The target was a DUF2442 domain-containing protein from Cytophagales, possibly just one domain of the full protein. The binding site lay mainly along its beta strands, where an exposed strand edge ran beside a cluster of hydrophobic side chains. The binder was a nanobody, numbered here sequentially along its chain.

Target sequence: MPNINRVEFTATAIYLHLSDGTFRSCLFTQACAAFLYHATPQQRANWTLEKRDSVISWPDLGVALTVDGWEIKQHVLTEAAVG

Starting nanobody: QVQLVESGGGLVQAGDSLRLSCAASGRISDDYIMAWFRQAPGKEREFVAAIVWVDDPTYYADSVRGRFTISKDNAKNTVNLRMNSLKSEDTAIYYCAAARMGWSLSSGSAENFKYWGQGTQVTVSS

The two are predicted to dock like this:
């Protein structure tokens, strides 16, 4: 199953590059990445990878994305998970 | 709704170049990924190249990297595939495909693309 091997930001979108050579992407104006829309470039870049690169989280924004097989699922982080 | 029509296929010799074009009829919004796939006889459809409509990022299968170039023309509403240094193993039906961005869309997975052209045959003779 693919994991996240590179995270790329452009002015318009976020790209999650996976270990199988594919990518997943969302525009900041789409619902799927709306949590990044008003974030600064520094806030967008402040992510960590967890669980063998199957989870990317933004603790400052309280959001994580989980790669589970062919799906990416968004989770709201609890106070305990953030910190 | 997006309708896609490929053109530019044909018979060429190994080492030749060929340019495929995909005309889209319908609205292409900024959240689209456009791609080329190909299918050789007896094989599954495989990813060739993709381009993000709004942002121009491009991605290539390893087998074509350095030889093929995907590009777009916003004014003509087209996606193009320039194929250089063609080999016999490039012989296939080439399909243009489109999908909206989203976490469920994998750039390399044919089943995630909703819109498909009818295909154009490329045959590379030795």
């Amino acid at each position: 199953m693919p994991n996240i091997n590179r995270v790329e930001f452009t002015a318009t979108a976020i790209y999650l590059h996976l270990s199988d050579g594919t990518f997943r992407s969302c525009l900041f104006t789409q619902a799927c990445a709306a949590f990044l829309y008003h974030a600064t470039p520094q806030q967008r870049a402040n992510w960590t990878l967890e669980k063998r690169d199957s989870v990317i989280s933004w603790p400052d924004l309280g959001v994580a994305l989980t790669v589970d097989g062919w799906e990416i699922k968004q989770h709201v982080l609890t106070e305990a998970a953030v910190g | 709704q997006v309708q896609l029509v490929e053109s530019g296929g044909g018979l060429v010799q190994a080492g030749d170049s060929l340019r495929l074009s995909c005309a889209a009829s319908g609205r292409i919004s900024d959240d689209y990924i456009m791609a080329w796939f190909r299918q050789a006889p007896g094989k599954e459809r495989e990813f060739v190249a993709a381009i993000v409509w709004v942002d121009d990022p491009t991605y290539y299968a390893d087998s074509v990297r350095g030889r093929f170039t995907i590009s777009k023309d916003n004014a003509k509403n087209t996606v193009n595939l320039r194929m250089n240094s063609l080999k016999s193993e490039d012989t296939a039906i080439y399909y243009c495909a489109a999908a909206r961005m989203g976490w469920s869309l994998s750039s390399g997975s044919a089943e995630n693309f909703k819109y498909w052209g009818q295909g154009t045959q490329v045959t590379v003779s030795s």

The structures and binding effects that follow were all computed, so they are plausible estimates and not measurements. Each trial changed the nanobody and was compared with the baseline, the best design up to that point.

The first trial was D55M/M101Q/W103F. In CDR2, D55 hydrogen-bonded to the target's T10, T12 and Y15. In CDR3, M101 lay against the target's Y15 and S25 through L27, while W103 filled a pocket lined by I14, L16, C26, C32, L65 and I72. The combination was predicted to weaken binding sharply, and no reliable pose emerged. Methionine could not have kept aspartate's hydrogen bonds, but the three effects could not be separated.

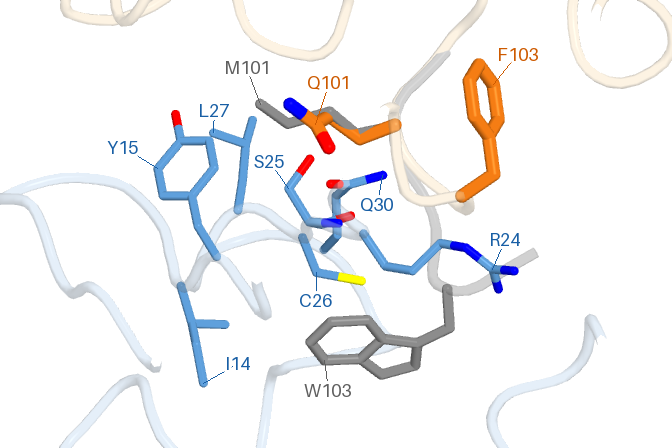
W103F and M101Q overlaid on the earlier pose near the target's I14, Y15 and C26, with old side chains gray, new ones orange and target residues blue. These views use one predicted model apiece and draw its polar contacts as dashes; the description keeps to bonds found in a majority of the models.

Next came D31W/G108S. D31, in CDR1, rested on the target's L27, and G108, in CDR3, only grazed its T22. Binding was predicted to diminish greatly, with the nanobody's placement left uncertain. Tryptophan may have been too bulky, or the loop may have needed glycine's flexibility.

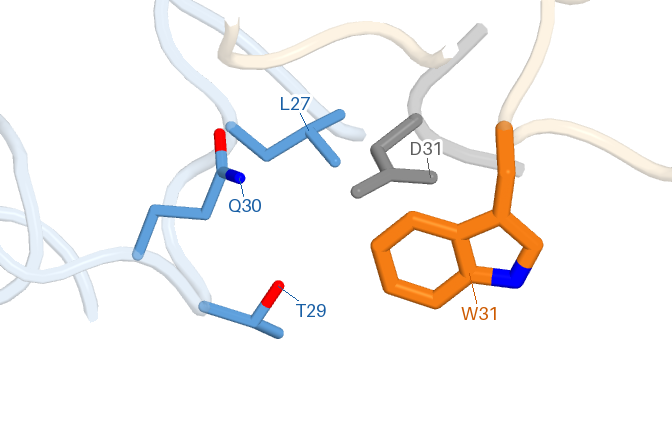
D31W beside the target's L27, T29 and Q30.

M101H/S106Y replaced the methionine lying across the target's S25 through L27 and a CDR3 serine that touched its R24. This pair was predicted to weaken binding. There was no trustworthy complex to inspect, though rigid rings might have fitted poorly where a flexible chain and a small side chain had been.

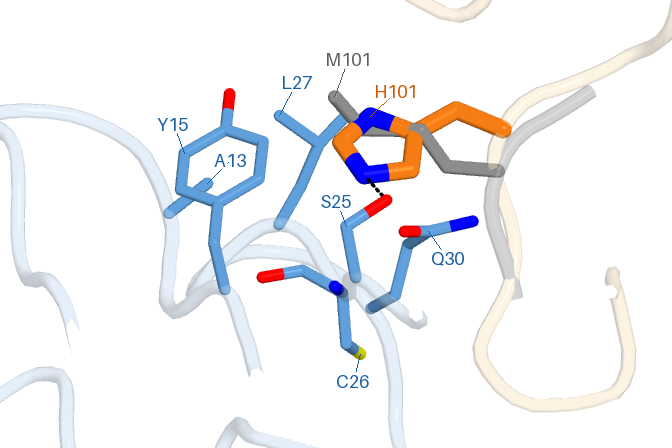
M101H with the target's Y15, S25, C26 and L27.

S106T/G108A added one methyl group at each of two positions, next to the target's R24 and T22 respectively. The additions were predicted to diminish binding and left the pose in doubt. Perhaps this stretch of CDR3 had little room or backbone freedom to spare.

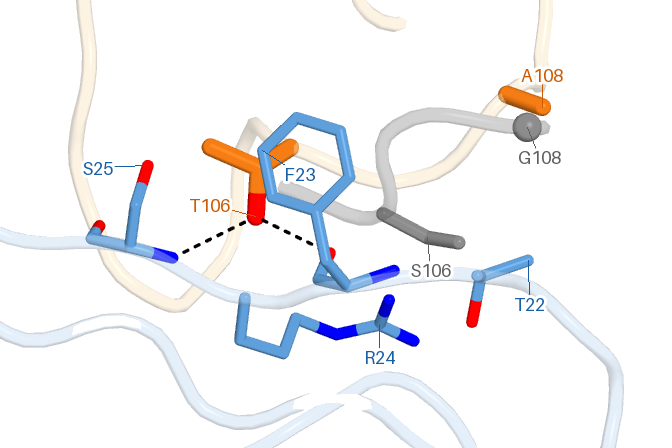
S106T and G108A along the target's T22 through S25.

D55S/S106I/G108P changed those two positions again, along with the aspartate bonded to the target's T10, T12 and Y15. Weaker binding was predicted, without a dependable pose. Serine might have fallen short of the hydrogen-bond partners, while isoleucine and proline could have constrained the loop.

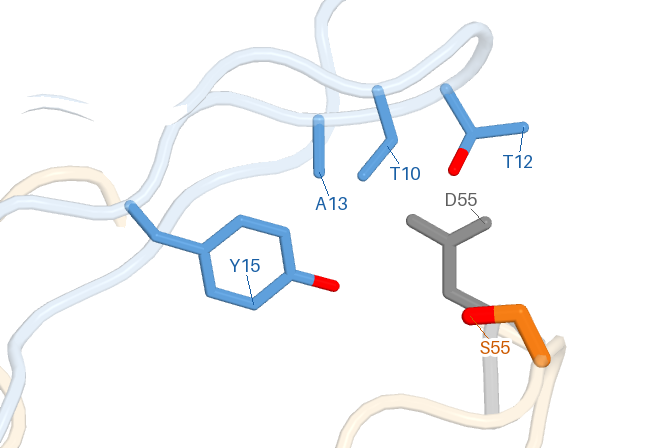
D55S overlaid on the earlier pose near the target's T10, T12 and Y15.

Y59F/W103F combined the pocket position with a CDR2 tyrosine that hydrogen-bonded to the target's E8 and H17 and leaned on H17 and F23. Together they were predicted to weaken binding severely, and the complex was unresolved. Both changes removed a hydrogen-bonding group, including the indole nitrogen that had reached the backbone of the target's C32, but neither could be blamed individually.

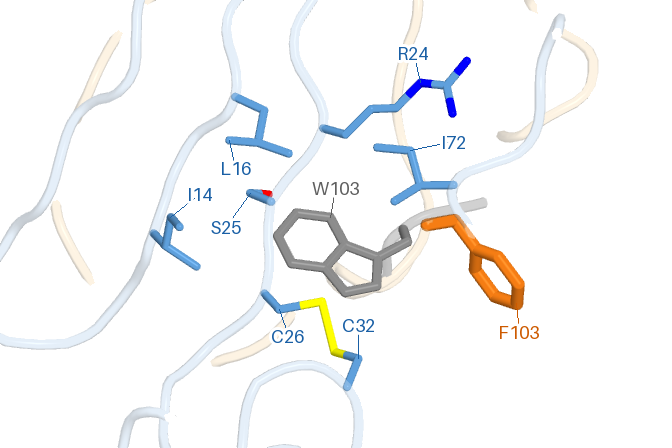
W103F overlaid on the earlier pose among the target's I14, L16, C26, C32 and I72.

In V52T/W103L/L105T, the pocket tryptophan changed alongside V52, which sat against the target's Y15 and F23, and L105, which skimmed its F23 and R24. The set was predicted to diminish binding substantially. No convincing pose remained, and one possible reason was that leucine filled the pocket less well than a flat ring.

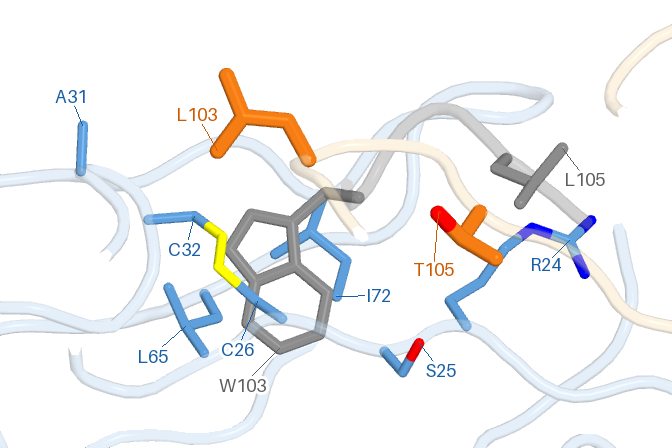
W103L and L105T near the target's R24, C26, C32, L65 and I72.

D31P/Y59V/S107P altered the contact with the target's L27, the tyrosine at its E8 and H17, and a serine whose backbone and side chain both bonded to the backbone of its F23. These changes were predicted to weaken binding, leaving no clear placement. Proline has neither an amide hydrogen nor a hydroxyl, so it would probably have disrupted the pairing with that strand.

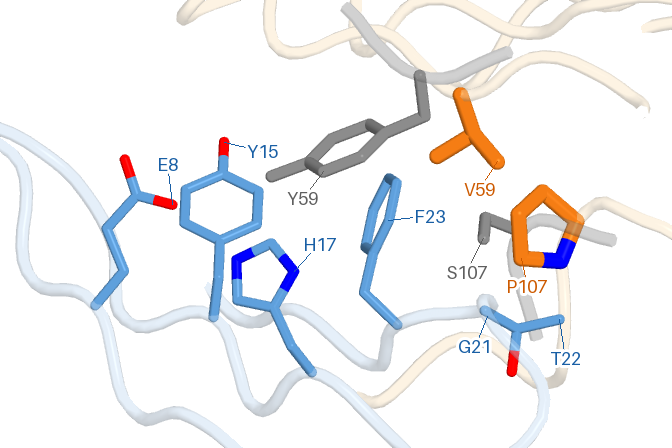
Y59V and S107P near the target's E8, H17 and F23.

V54F/M101E changed a CDR2 valine that brushed the target's T12 and L27, plus the methionine that also touched L27. A large loss of binding was predicted, and the pose was unreliable. A charge may have been costly on methionine's largely uncharged patch, although crowding by phenylalanine was also possible.

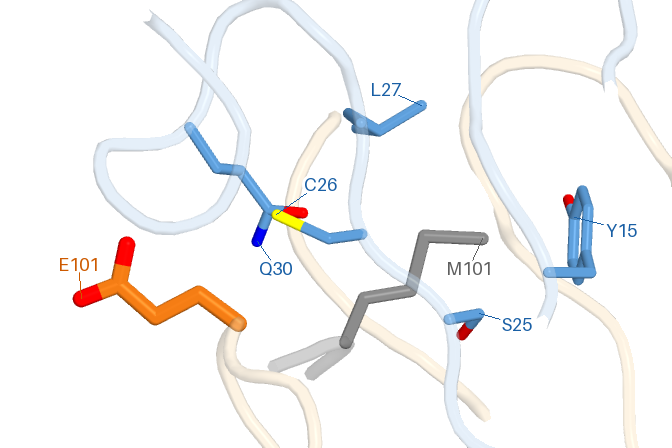
M101E with the target's Y15, C26, L27 and Q30.

W103L/S104G/S107T involved the pocket residue, a neighboring serine in slight contact with the target's R24, and the serine bonded to its F23. The trio was predicted to diminish binding, and its placement could not be trusted. An underfilled pocket was again plausible, as were a looser loop and crowding at the strand.

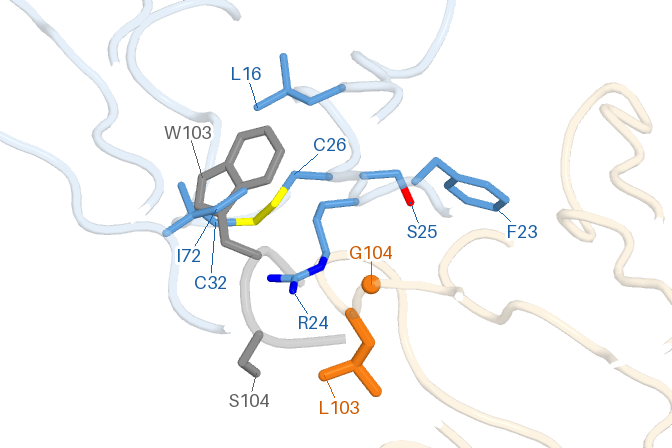
W103L and S104G overlaid on the earlier pose near the target's L16, R24, C26 and I72.

D31M/I33V was confined to CDR1, where D31 met the target's L27 and I33 met its F23. It was predicted to weaken binding markedly and gave no credible pose. Shortening isoleucine may have loosened the packing on F23, but the known contacts did not explain so large an effect.

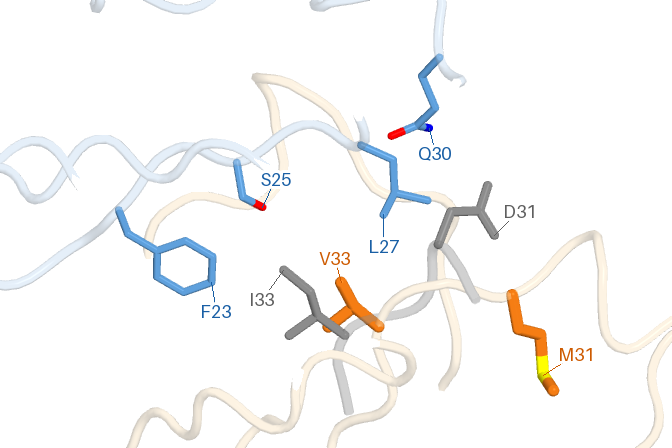
I33V and D31M near the target's F23, S25 and L27.

V52T/P57R changed two CDR2 residues that lay against the target's Y15, with V52 also touching F23. This pair was predicted to strengthen binding and became the baseline. T52 kept both contacts and added a hydrogen bond to Y15, while R57 lay along Y15 and formed a salt bridge with the target's E8. The nanobody's Y59 stopped packing against the target's H17 and picked up G21 and T22. The likely benefit was new polar bonding with the packing around Y15 preserved, though neither change was tested alone.

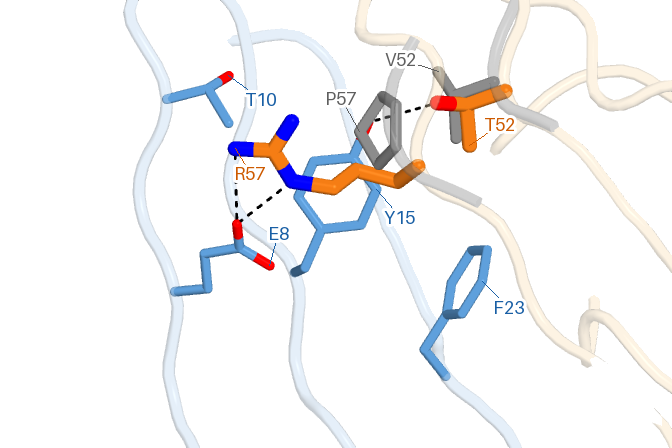
V52T and P57R with the target's E8, T10, Y15 and F23.

On that baseline came W103F/L105V/S109R. W103 occupied the pocket, L105 lightly touched the target's F23 and R24, and S109 had no stable contact. The changes were predicted to boost binding, and all three were carried forward. F103 retained the pocket contacts, losing the bond to the target's C32 but gaining a backbone bond with S25. V105 remained peripheral, R109 settled against the target's W70, and Y59 regained its packing on H17. Arginine against an aromatic ring may have supplied a cation–pi interaction. Phenylalanine evidently could suit the pocket, so its earlier losses probably reflected the accompanying changes or the different baseline.

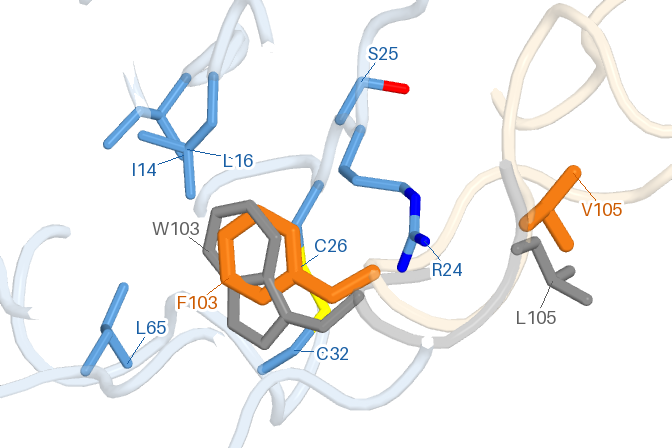
W103F and L105V near the target's I14, L16, C26, C32 and L65.

I33S/S107Y changed two residues that both contacted the target's F23, one through its side-chain packing and the other also through hydrogen bonds. Binding was predicted to weaken dramatically, with no well-defined complex. Serine would have offered less hydrophobic surface, and tyrosine was probably too large to sit so close to the strand.

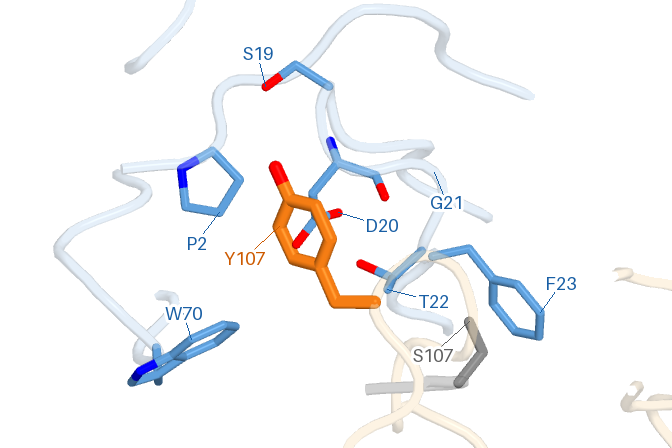
S107Y overlaid on the earlier pose near the target's G21, T22, F23 and W70.

F103I/S107A replaced the ring in the pocket and the serine bonded to the backbone of the target's F23. The pair was predicted to diminish binding steeply, and the pose became uncertain. Branched isoleucine may have matched the pocket poorly, and alanine lacked the hydroxyl for one of the strand bonds.

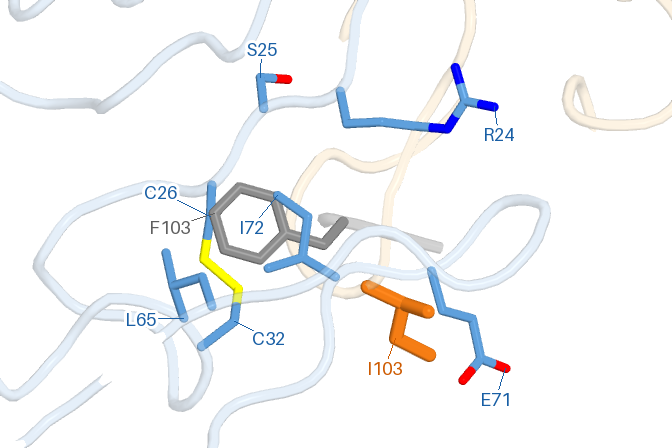
F103I among the target's C26, C32, L65 and I72.

A110E/F113Y changed two CDR3 residues with no lasting target contact. It was predicted to strengthen binding greatly and became the baseline. Neither new residue made a stable contact either. Elsewhere, S104 gained a hydrogen bond to the backbone of the target's I72, and M101 packed against C26, while F103 lost its packing on R24 and its backbone bond with S25. The contacts did not account for the size of the gain, which may have come from a better-supported loop shape.

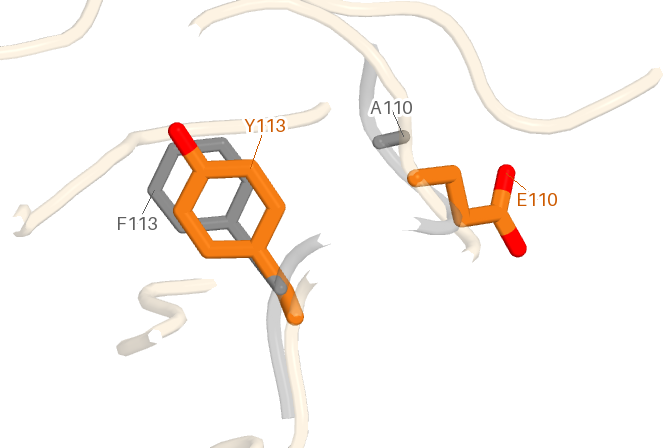
A110E and F113Y, with no target residue close enough to be drawn.

G102F/V105D/N112D altered a glycine whose backbone paired with the target's S25, the valine at the edge of its F23 and R24, and an asparagine with no regular contact. The result was predicted to weaken binding considerably, with no reliable placement. A ring in place of glycine could have blocked the close approach to the strand, though the two added charges might also have mattered.

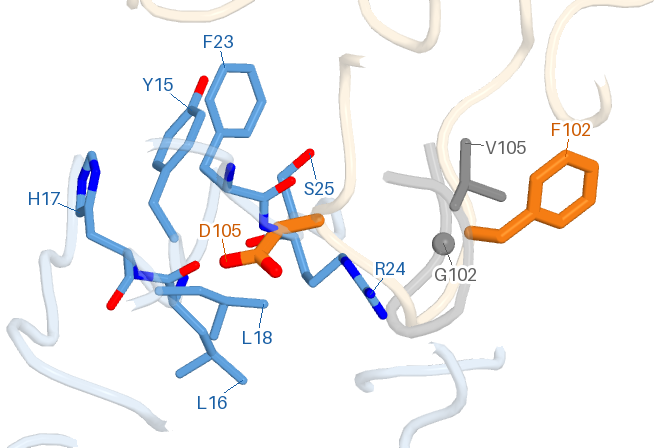
G102F and V105D overlaid on the earlier pose near the target's Y15, F23, R24 and S25.

F103Y/R109P changed the pocket phenylalanine and the arginine resting on the target's W70. Binding was predicted to diminish strongly, and no dependable pose was found. Tyrosine may have buried an unpartnered hydroxyl, while proline could have cost the W70 contact and bent the loop.

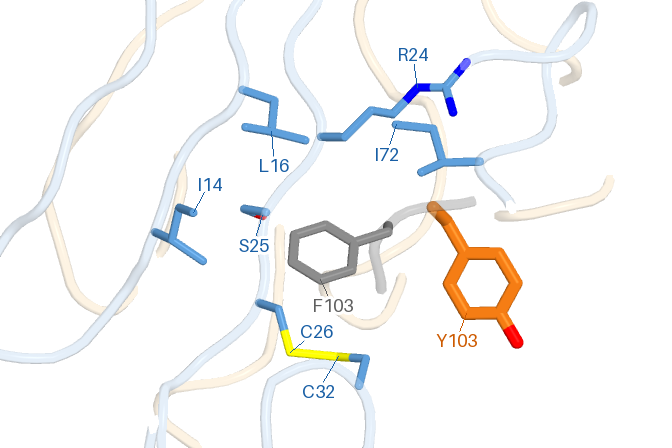
F103Y overlaid on the earlier pose among the target's I14, L16, C26, C32 and I72.

The best design overall carried V52T/P57R/W103F/L105V/S109R/A110E/F113Y. It had a confidently modelled interface and was predicted to bind far more strongly than the starting nanobody.

Final nanobody: QVQLVESGGGLVQAGDSLRLSCAASGRISDDYIMAWFRQAPGKEREFVAAITWVDDRTYYADSVRGRFTISKDNAKNTVNLRMNSLKSEDTAIYYCAAARMGFSVSSGREENYKYWGQGTQVTVSS

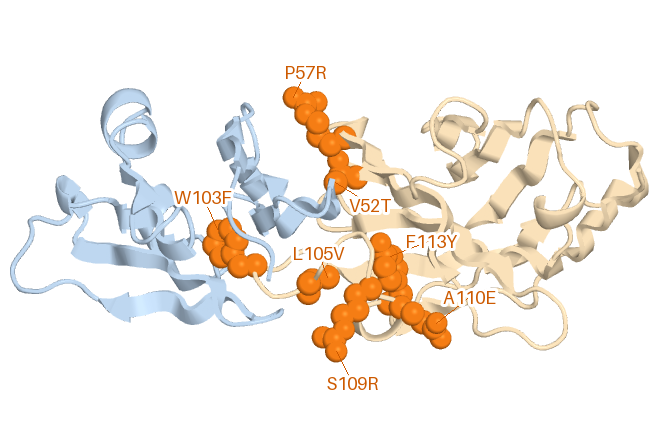
The whole final complex, with the target pale blue, the nanobody pale orange and the side chains that differ from the start as orange spheres.

For this target, the predictions favored a CDR3 that placed phenylalanine or tryptophan at position 103, in the pocket formed by the target's I14, L16, C26, C32, L65 and I72. Around that ring, they favored small residues along the target's F23 through S25, namely G102, S106 and S107, with G108 nearby and flexible M101 reaching the target's L27. S104 bonded to the backbone of the target's I72, and R109 covered its W70.

In CDR2, the predictions favored polar groups that also packed well: T52 and D55 bonding to the target's Y15, and R57 pairing with its E8. Y59 and CDR1's I33 provided packing on the target's F23, and D31 stayed against its L27. Away from the interface, the E110/Y113 pair was favored too.

The predictions disfavored designs with leucine, isoleucine or tyrosine at 103, polar replacements for M101, replacements for D55 or S107, or added bulk at 102, 106 or 108. Because every trial combined changes, these preferences remained inferences about the individual positions.